The starting design was a nanobody modelled against a carrier domain-containing protein from Rhodobacterales, and it lay across a largely helical face of that target.

Target sequence: MKSVRSVVIDALDSTIGIRSNPVFFDALTEGRDIELVALEVDSLTRFETLMQIEEALDIEIDDDEMMAQETLDGLIRYVEALAGRTAEVDA

Starting nanobody: QVQLQESGGGLVQAGGSLTLSCAVSGLTSSRSFTGWFRQAPGKEREFVAAIYSRNGGTYYTDSVKGRFTISRDNAKNTVFLQMNSLKPEDTAVYYCAAGVLVLTSDGSGYRIEYYWGQGTQVTVSS

Here is the predicted structure of the unmutated complex.
Amino acid sequence: MKSVRSVVIDALDSTIGIRSNPVFFDALTEGRDIELVALEVDSLTRFETLMQIEEALDIEIDDDEMMAQETLDGLIRYVEALAGRTAEVDA
Amino acid sequence: QVQLQESGGGLVQAGGSLTLSCAVSGLTSSRSFTGWFRQAPGKEREFVAAIYSRNGGTYYTDSVKGRFTISRDNAKNTVFLQMNSLKPEDTAVYYCAAGVLVLTSDGSGYRIEYYWGQGTQVTVSS
């Protein structure tokens, strides 16, 4: 079972190759946080990433709330909250 | 087969408005988006706007925010782009596009498959 962190990072890897980028590889490997503006994603890439996360976790993400997150850890915590709340409602 | 057909392009004066329509057929996945790209002569195709199927969320490139509105009529399987306050810089061929999230053949991840319309010309005169 993939963690929310793995799902989010996999989606970013699919859209921008985050694991192949040397700037981010060390941070990801060491568990350091990353500022989302540093990813330099455009609106389409962000939307593609959001769709992959929604599909993997069977949740609905509000793009405005996703855009309000400033760091990768912040985004992961937001998605974790959505996934837990959505799973409880379905159960 | 996903098919996309644009309409509504034309010639308009700067400051004017146009509505583009995209008739969508064969798009059966709710894990998809429909949107608009544009391409001016000699330039790369660029993203304009998209609407996500599952939640209706809308997305815009910065240069059109506040001027363009994307919407969907689910009953008619039609996506619209309302373009207001048009500028000569908006002159381009506008393409309707769909992106569908599909599982990779080994089931380990997802990719997006794109489908494209034929394009409709929008010309904004100064």

All structures and binding changes described here are a computational model's predictions, not observations. Residues are numbered sequentially along each chain, not by an antibody scheme.

The binder's F33, A50, Y52 and Y59, with framework residues F37 and F47, covered a hydrophobic patch made of the target's L44, F47, L50 and M51. (Both chains have an F47.) At the acidic rim, binder R31 and R54 formed salt bridges with target E55 and D58. From CDR3, L101, Y110, I112 and Y114 reached the target's E48, M51, Q52 and E55.

The first design swapped G to R at position 57, in CDR2, and scored above the start. The glycine had made no lasting contact. The arginine formed a salt bridge with target E54, lay against E60 and hydrogen-bonded to the backbone of I61, while binder K65 paired with target D63. A positive charge suits this acidic rim, though simply having a side chain here may have been what mattered. R57 was carried forward into the baseline, the best design so far.

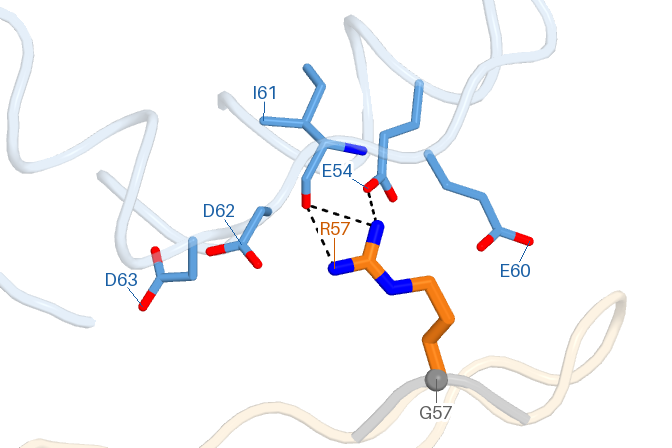
G to R at position 57 near target E54, E60 and I61, with the old side chain gray, the new one orange and the target's residues blue. These views use one predicted model apiece and draw its polar contacts as dashes; some don't hold up in repeat predictions, and the text doesn't count them.

Swapping S to G at position 105, in CDR3, left the prediction about where it was. Neither residue held on to the target, so removing the hydroxyl had little to disturb. The baseline kept its serine.

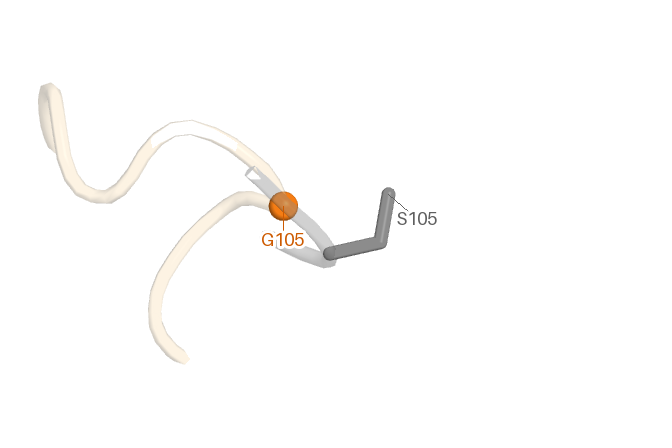
S to G at position 105, with no target residue near enough to draw.

With Y to N at position 59, in CDR2, the design scored level with the baseline. The tyrosine had rested on target F47 and L50 and hydrogen-bonded to E54. The shorter asparagine still touched that F47 and bonded to the backbone of S43. One set of contacts seems to have stood in for another, and Y59 stayed.

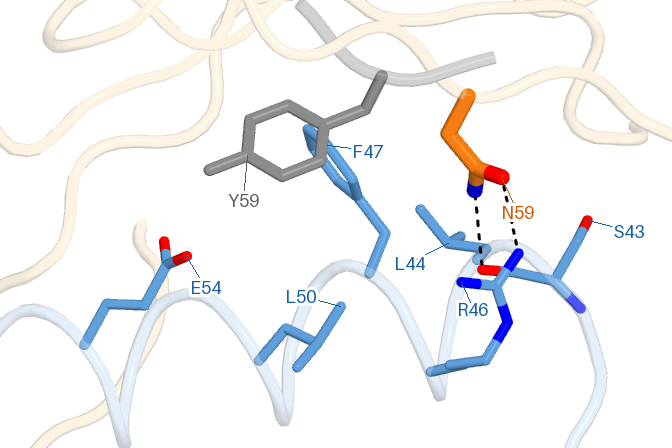
Y to N at position 59, with target S43, F47, L50 and E54.

N to W at position 55, also in CDR2, was expected neither to help nor to hurt. The asparagine had only grazed target E60, whereas the tryptophan spread over E54, I59 and E60. Binder K65, however, lost its salt bridge to target D63, which may have offset the extra surface. The swap was not kept.

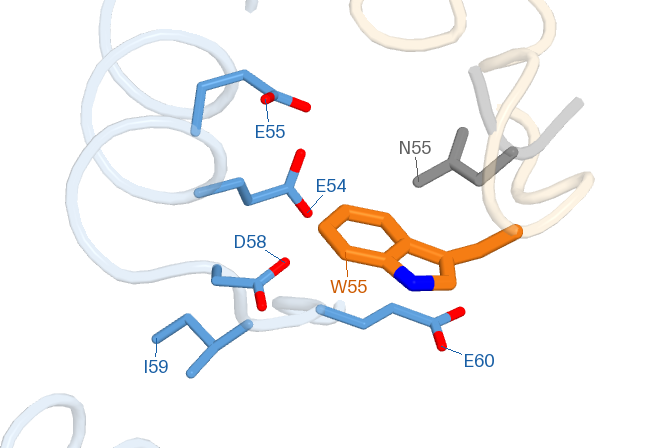
N to W at position 55, beside target E54, I59 and E60.

In CDR3, S to N at position 108 scored much like the baseline and was set aside. The serine had hydrogen-bonded to target K2 through its own backbone. Asparagine kept that bond and also leaned against K2, to no evident benefit.

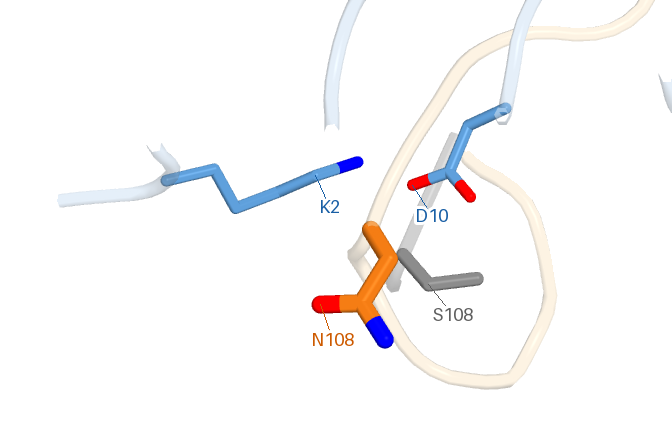
S to N at position 108, near target K2 and D10.

A design with S to G at position 108 also came out even. The bond to target K2 survived with no side chain at all, as a backbone bond can. The baseline was unchanged.

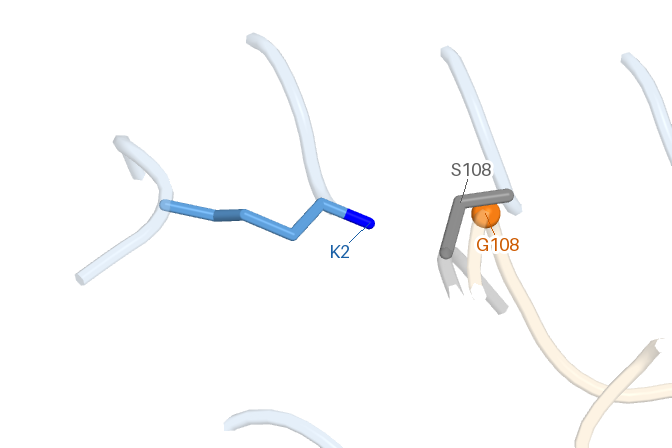
S to G at position 108, next to target K2.

Two swaps came together next, R to W at position 31 in CDR1 and S to L at position 108, and the pair was expected to hurt. Tryptophan still touched target E55 and hydrogen-bonded to it, but a neutral ring cannot replace the arginine's salt bridge. Leucine preserved the backbone bond to target K2. The lost charge is a plausible cause, although this design could not separate the two swaps. Neither was kept.

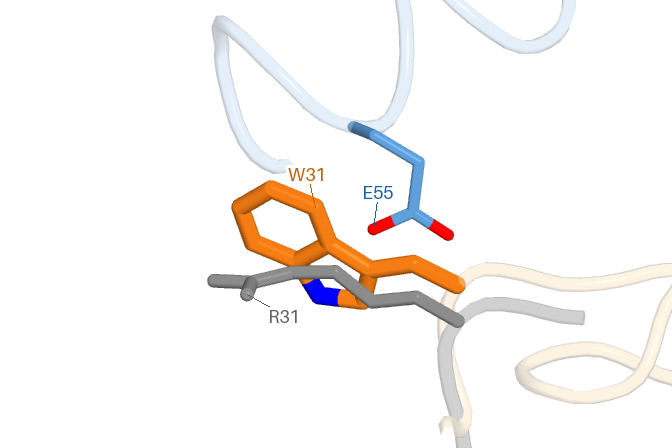
R to W at position 31, with target E55.

Y to L at position 110, in CDR3, made little predicted difference. The tyrosine had lain along target Q52, E55 and A56, with a backbone hydrogen bond to S14. Leucine only brushed S14 and Q52, while binder N55 gained a hydrogen bond to target E60. The aromatic ring appeared dispensable, but the baseline retained it.

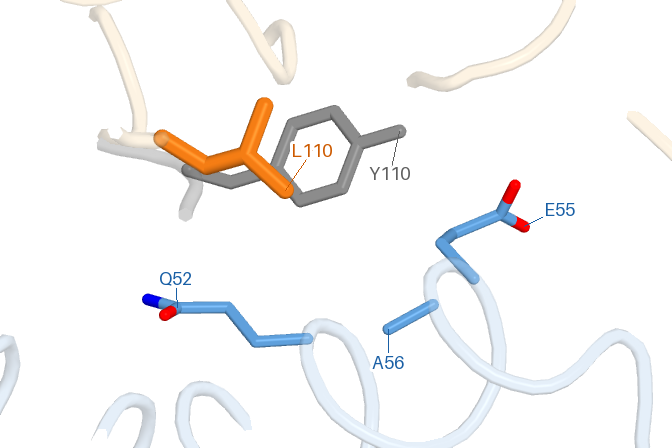
Y to L at position 110, near target Q52, E55 and A56.

Swapping R to N at position 57 scored on a par with the baseline. The salt bridge to target E54 and the bond to I61 disappeared, leaving a faint touch on E60. That such a loss cost so little argues against the salt bridge as the source of the earlier gain. R57 remained.

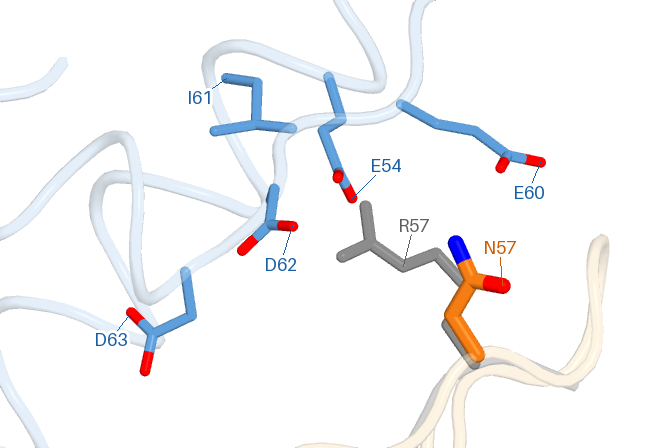
R to N at position 57, with target E54, E60 and I61.

S to R at position 108 was another neutral swap in the model, and was not adopted. The backbone bond to target K2 persisted, and the added charge found no steady partner.

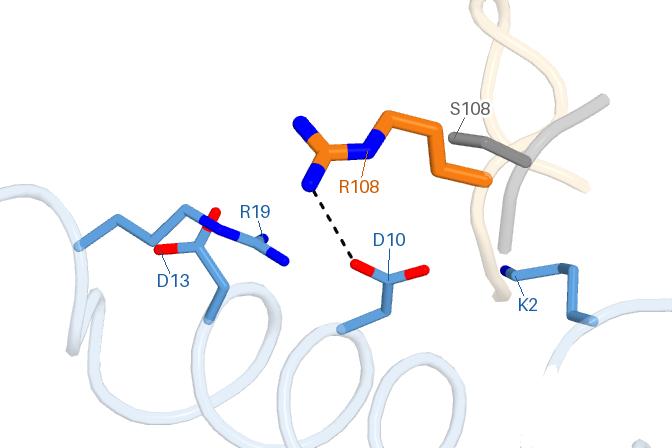
S to R at position 108, among target K2, D10, D13 and R19.

A design combining R to P at position 31 with F to S at position 33, both in CDR1, scored below the baseline. Proline gave up the arginine's salt bridge and other contact with target E55. Serine still touched target F47 and M51, as the phenylalanine had, though it offers far less hydrophobic surface. Either swap could have contributed, and both were dropped.

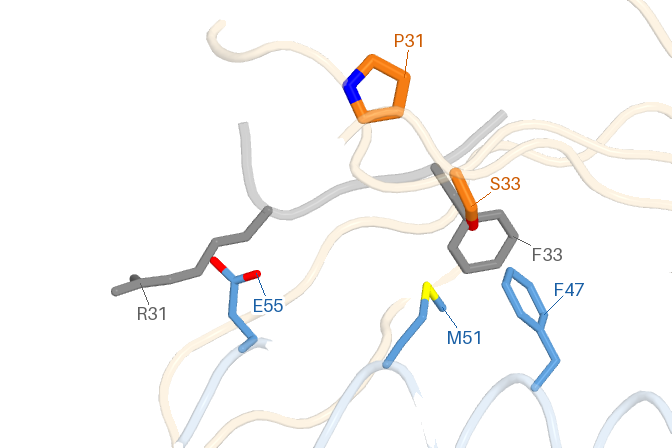
R to P at position 31 and F to S at position 33, with target F47, M51 and E55.

With S to Y at position 108, the prediction again held steady. The ring lay against target K2 and the backbone bond was lost, while binder D106 formed a salt bridge with that lysine. The exchange may have balanced out, and S108 stayed.

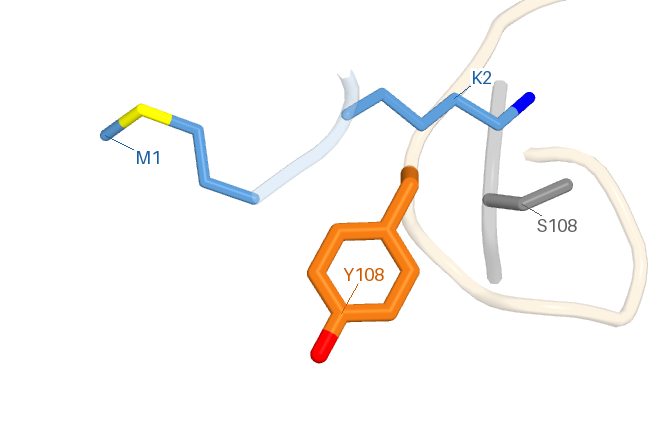
S to Y at position 108, beside target M1 and K2.

R to F at position 57 scored about the same as the baseline. The binder moved on the target, and phenylalanine rested on target D63 in place of the arginine's contacts with E54, E60 and I61. Three very different side chains had now fared alike here, which suggests that replacing the flexible glycine mattered more than any particular contact. The arginine was retained.

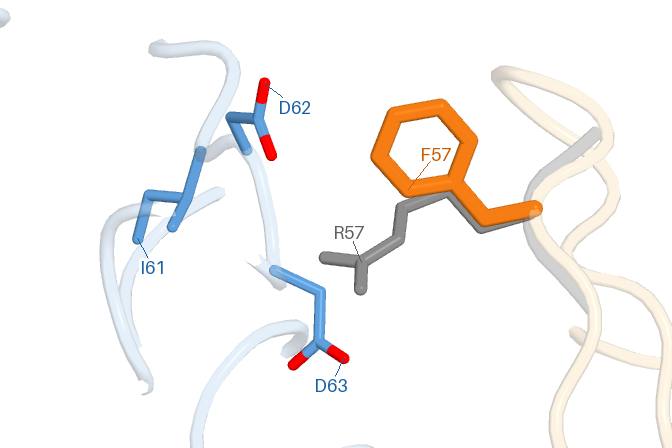
R to F at position 57, near target I61, D62 and D63.

No real change was expected from S to H at position 108, which was also left behind. Histidine lost the backbone bond and made only glancing contact with target K2 and D10. This edge of the interface seemed indifferent to the side chain it was given.

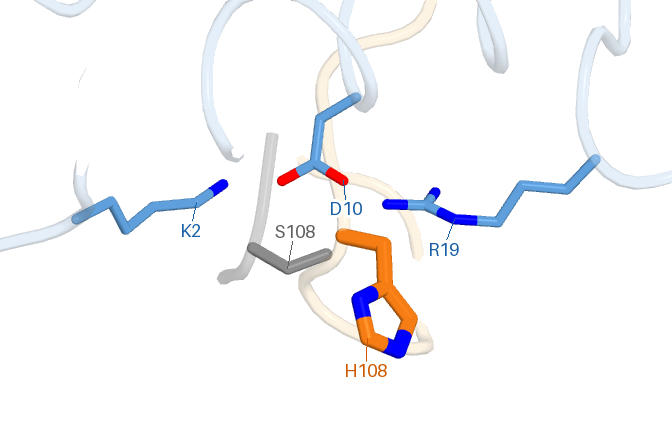
S to H at position 108, with target K2, D10 and R19.

On its own, R to P at position 31 was expected to hurt. The salt bridge to target E55 vanished, and proline made no lasting contact in its place. This swap was therefore enough for a loss without any change at position 33. Proline may also strain the loop, but the missing positive charge is what it shared with the tryptophan design. R31 stayed.

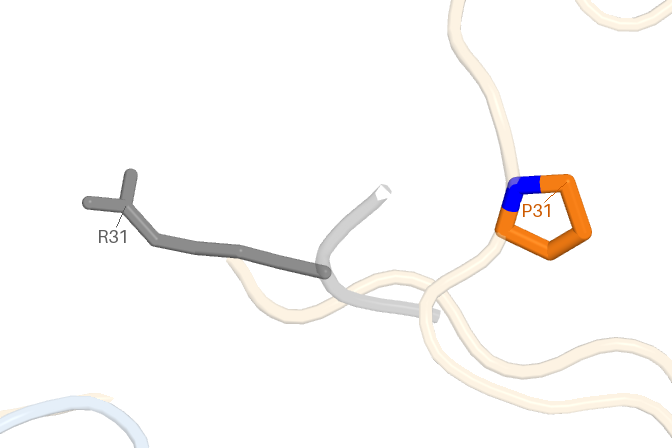
R to P at position 31, with no target residue close enough to show.

The design with F to L at position 33 scored above the baseline. Phenylalanine had touched both target F47 and M51, while leucine touched only F47. The binder settled into a different position, where its R31 added salt bridges to target E54 and D58. A smaller, still hydrophobic side chain may have let CDR1 sit more favorably against the acidic rim. L33 joined R57 in the baseline.

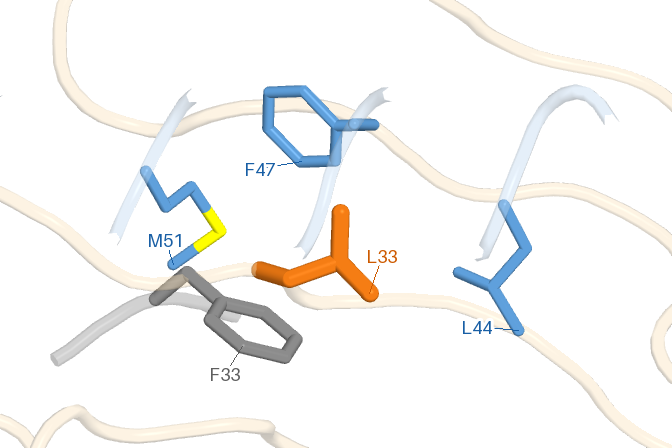
F to L at position 33, facing target L44, F47 and M51.

Y to I at position 110 and I to T at position 112, made together in CDR3, were expected to help a great deal. In this baseline the tyrosine had touched target E55 and A56. Isoleucine kept both, reached Q52 and made a backbone hydrogen bond to S14. At position 112, contacts with target E48 and M51 gave way to a hydrogen bond between threonine and Q52. The compact, branched pair may have fitted the helix more closely, though neither swap can be credited alone. Both entered the baseline, even though binder R57 now sat near the similarly charged target R46.

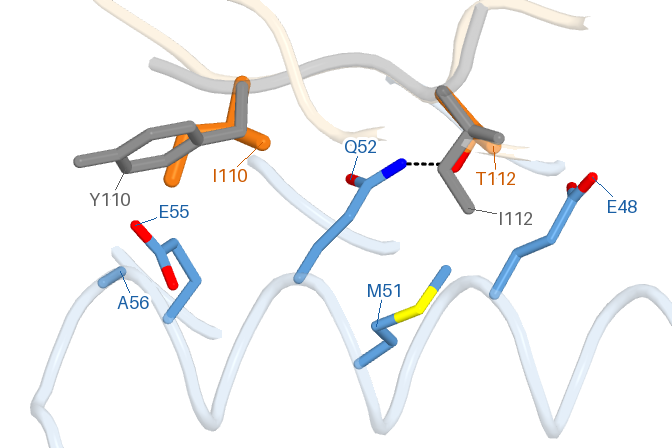
Y to I at position 110 and I to T at position 112, with target E48, M51, Q52, E55 and A56.

Swapping Y to W at position 52, in CDR2, scored far below the new baseline. The tyrosine had covered target F47 and M51 while hydrogen-bonding to E54. Tryptophan kept the hydrophobic contacts but lost E54. Binder R31 also lost its hold on target E54 and I59, although R57 picked up a salt bridge to E54. The larger ring, with no hydroxyl, probably upset the polar network around that glutamate. Y52 was kept.

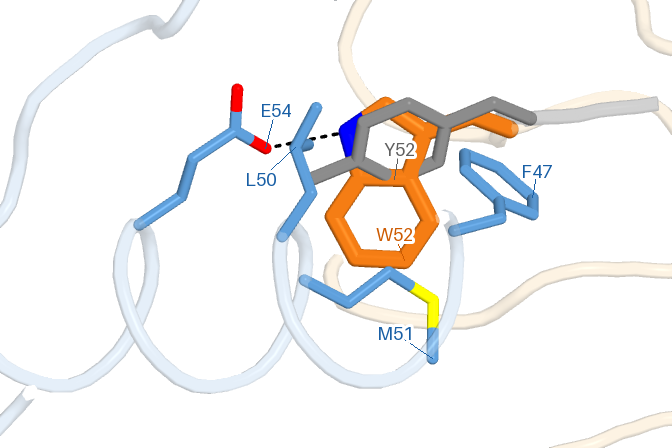
Y to W at position 52, with target F47, L50, M51 and E54.

Y to E at position 59 was expected to hurt. The tyrosine had by now been lying against target F47 and D63, with a hydrogen bond to D63. Glutamate touched target S43 and F47 and formed a salt bridge with R46, but lost D63, and binder Y60 lost its backbone bond to S43. Since neutral asparagine had been tolerated on an earlier baseline, the trouble may have been a negative charge beside a hydrophobic patch on an acidic surface. The tyrosine stayed.

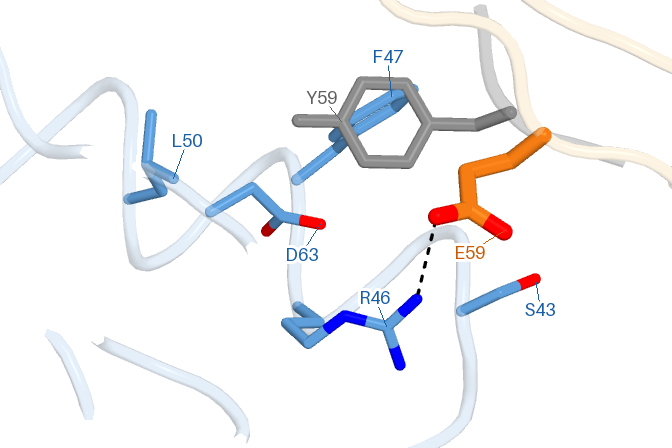
Y to E at position 59, near target S43, R46, F47 and D63.

The best design overall carried four swaps: F to L at position 33, G to R at position 57, Y to I at position 110 and I to T at position 112. It scored far above the start, and its interface was predicted with confidence.

Final nanobody: QVQLQESGGGLVQAGGSLTLSCAVSGLTSSRSLTGWFRQAPGKEREFVAAIYSRNGRTYYTDSVKGRFTISRDNAKNTVFLQMNSLKPEDTAVYYCAAGVLVLTSDGSGIRTEYYWGQGTQVTVSS

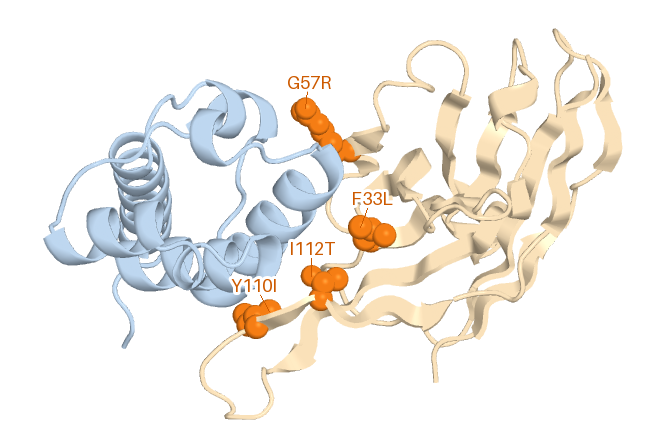
The whole final complex, with the target pale blue, the binder pale orange and the side chains that differ from the start as orange spheres.

Against this target, the predictions favor a hydrophobic center with well-placed polar partners around it. The target's L44, F47 and M51 were covered by binder L33, F37, F47, A50, Y52, Y59 and L101, with leucine preferred to phenylalanine at position 33. The acidic rim called for arginine at binder position 31, which finally paired with target E54, E55 and D58, supported by R54. Tyrosine at binder position 52 served both regions, its ring on the patch and its hydroxyl at target E54. In CDR3, the model preferred I110 and T112 as a pair along the target's Q52, E55 and A56, while Y114 bonded to target E48.

Binder position 57 did better with arginine than glycine but did not appear to need the charge, and swaps at 55, 105 and 108 changed little. The predictions argue against removing R31, enlarging Y52 to tryptophan, or placing glutamate at position 59, even where it gains a salt bridge.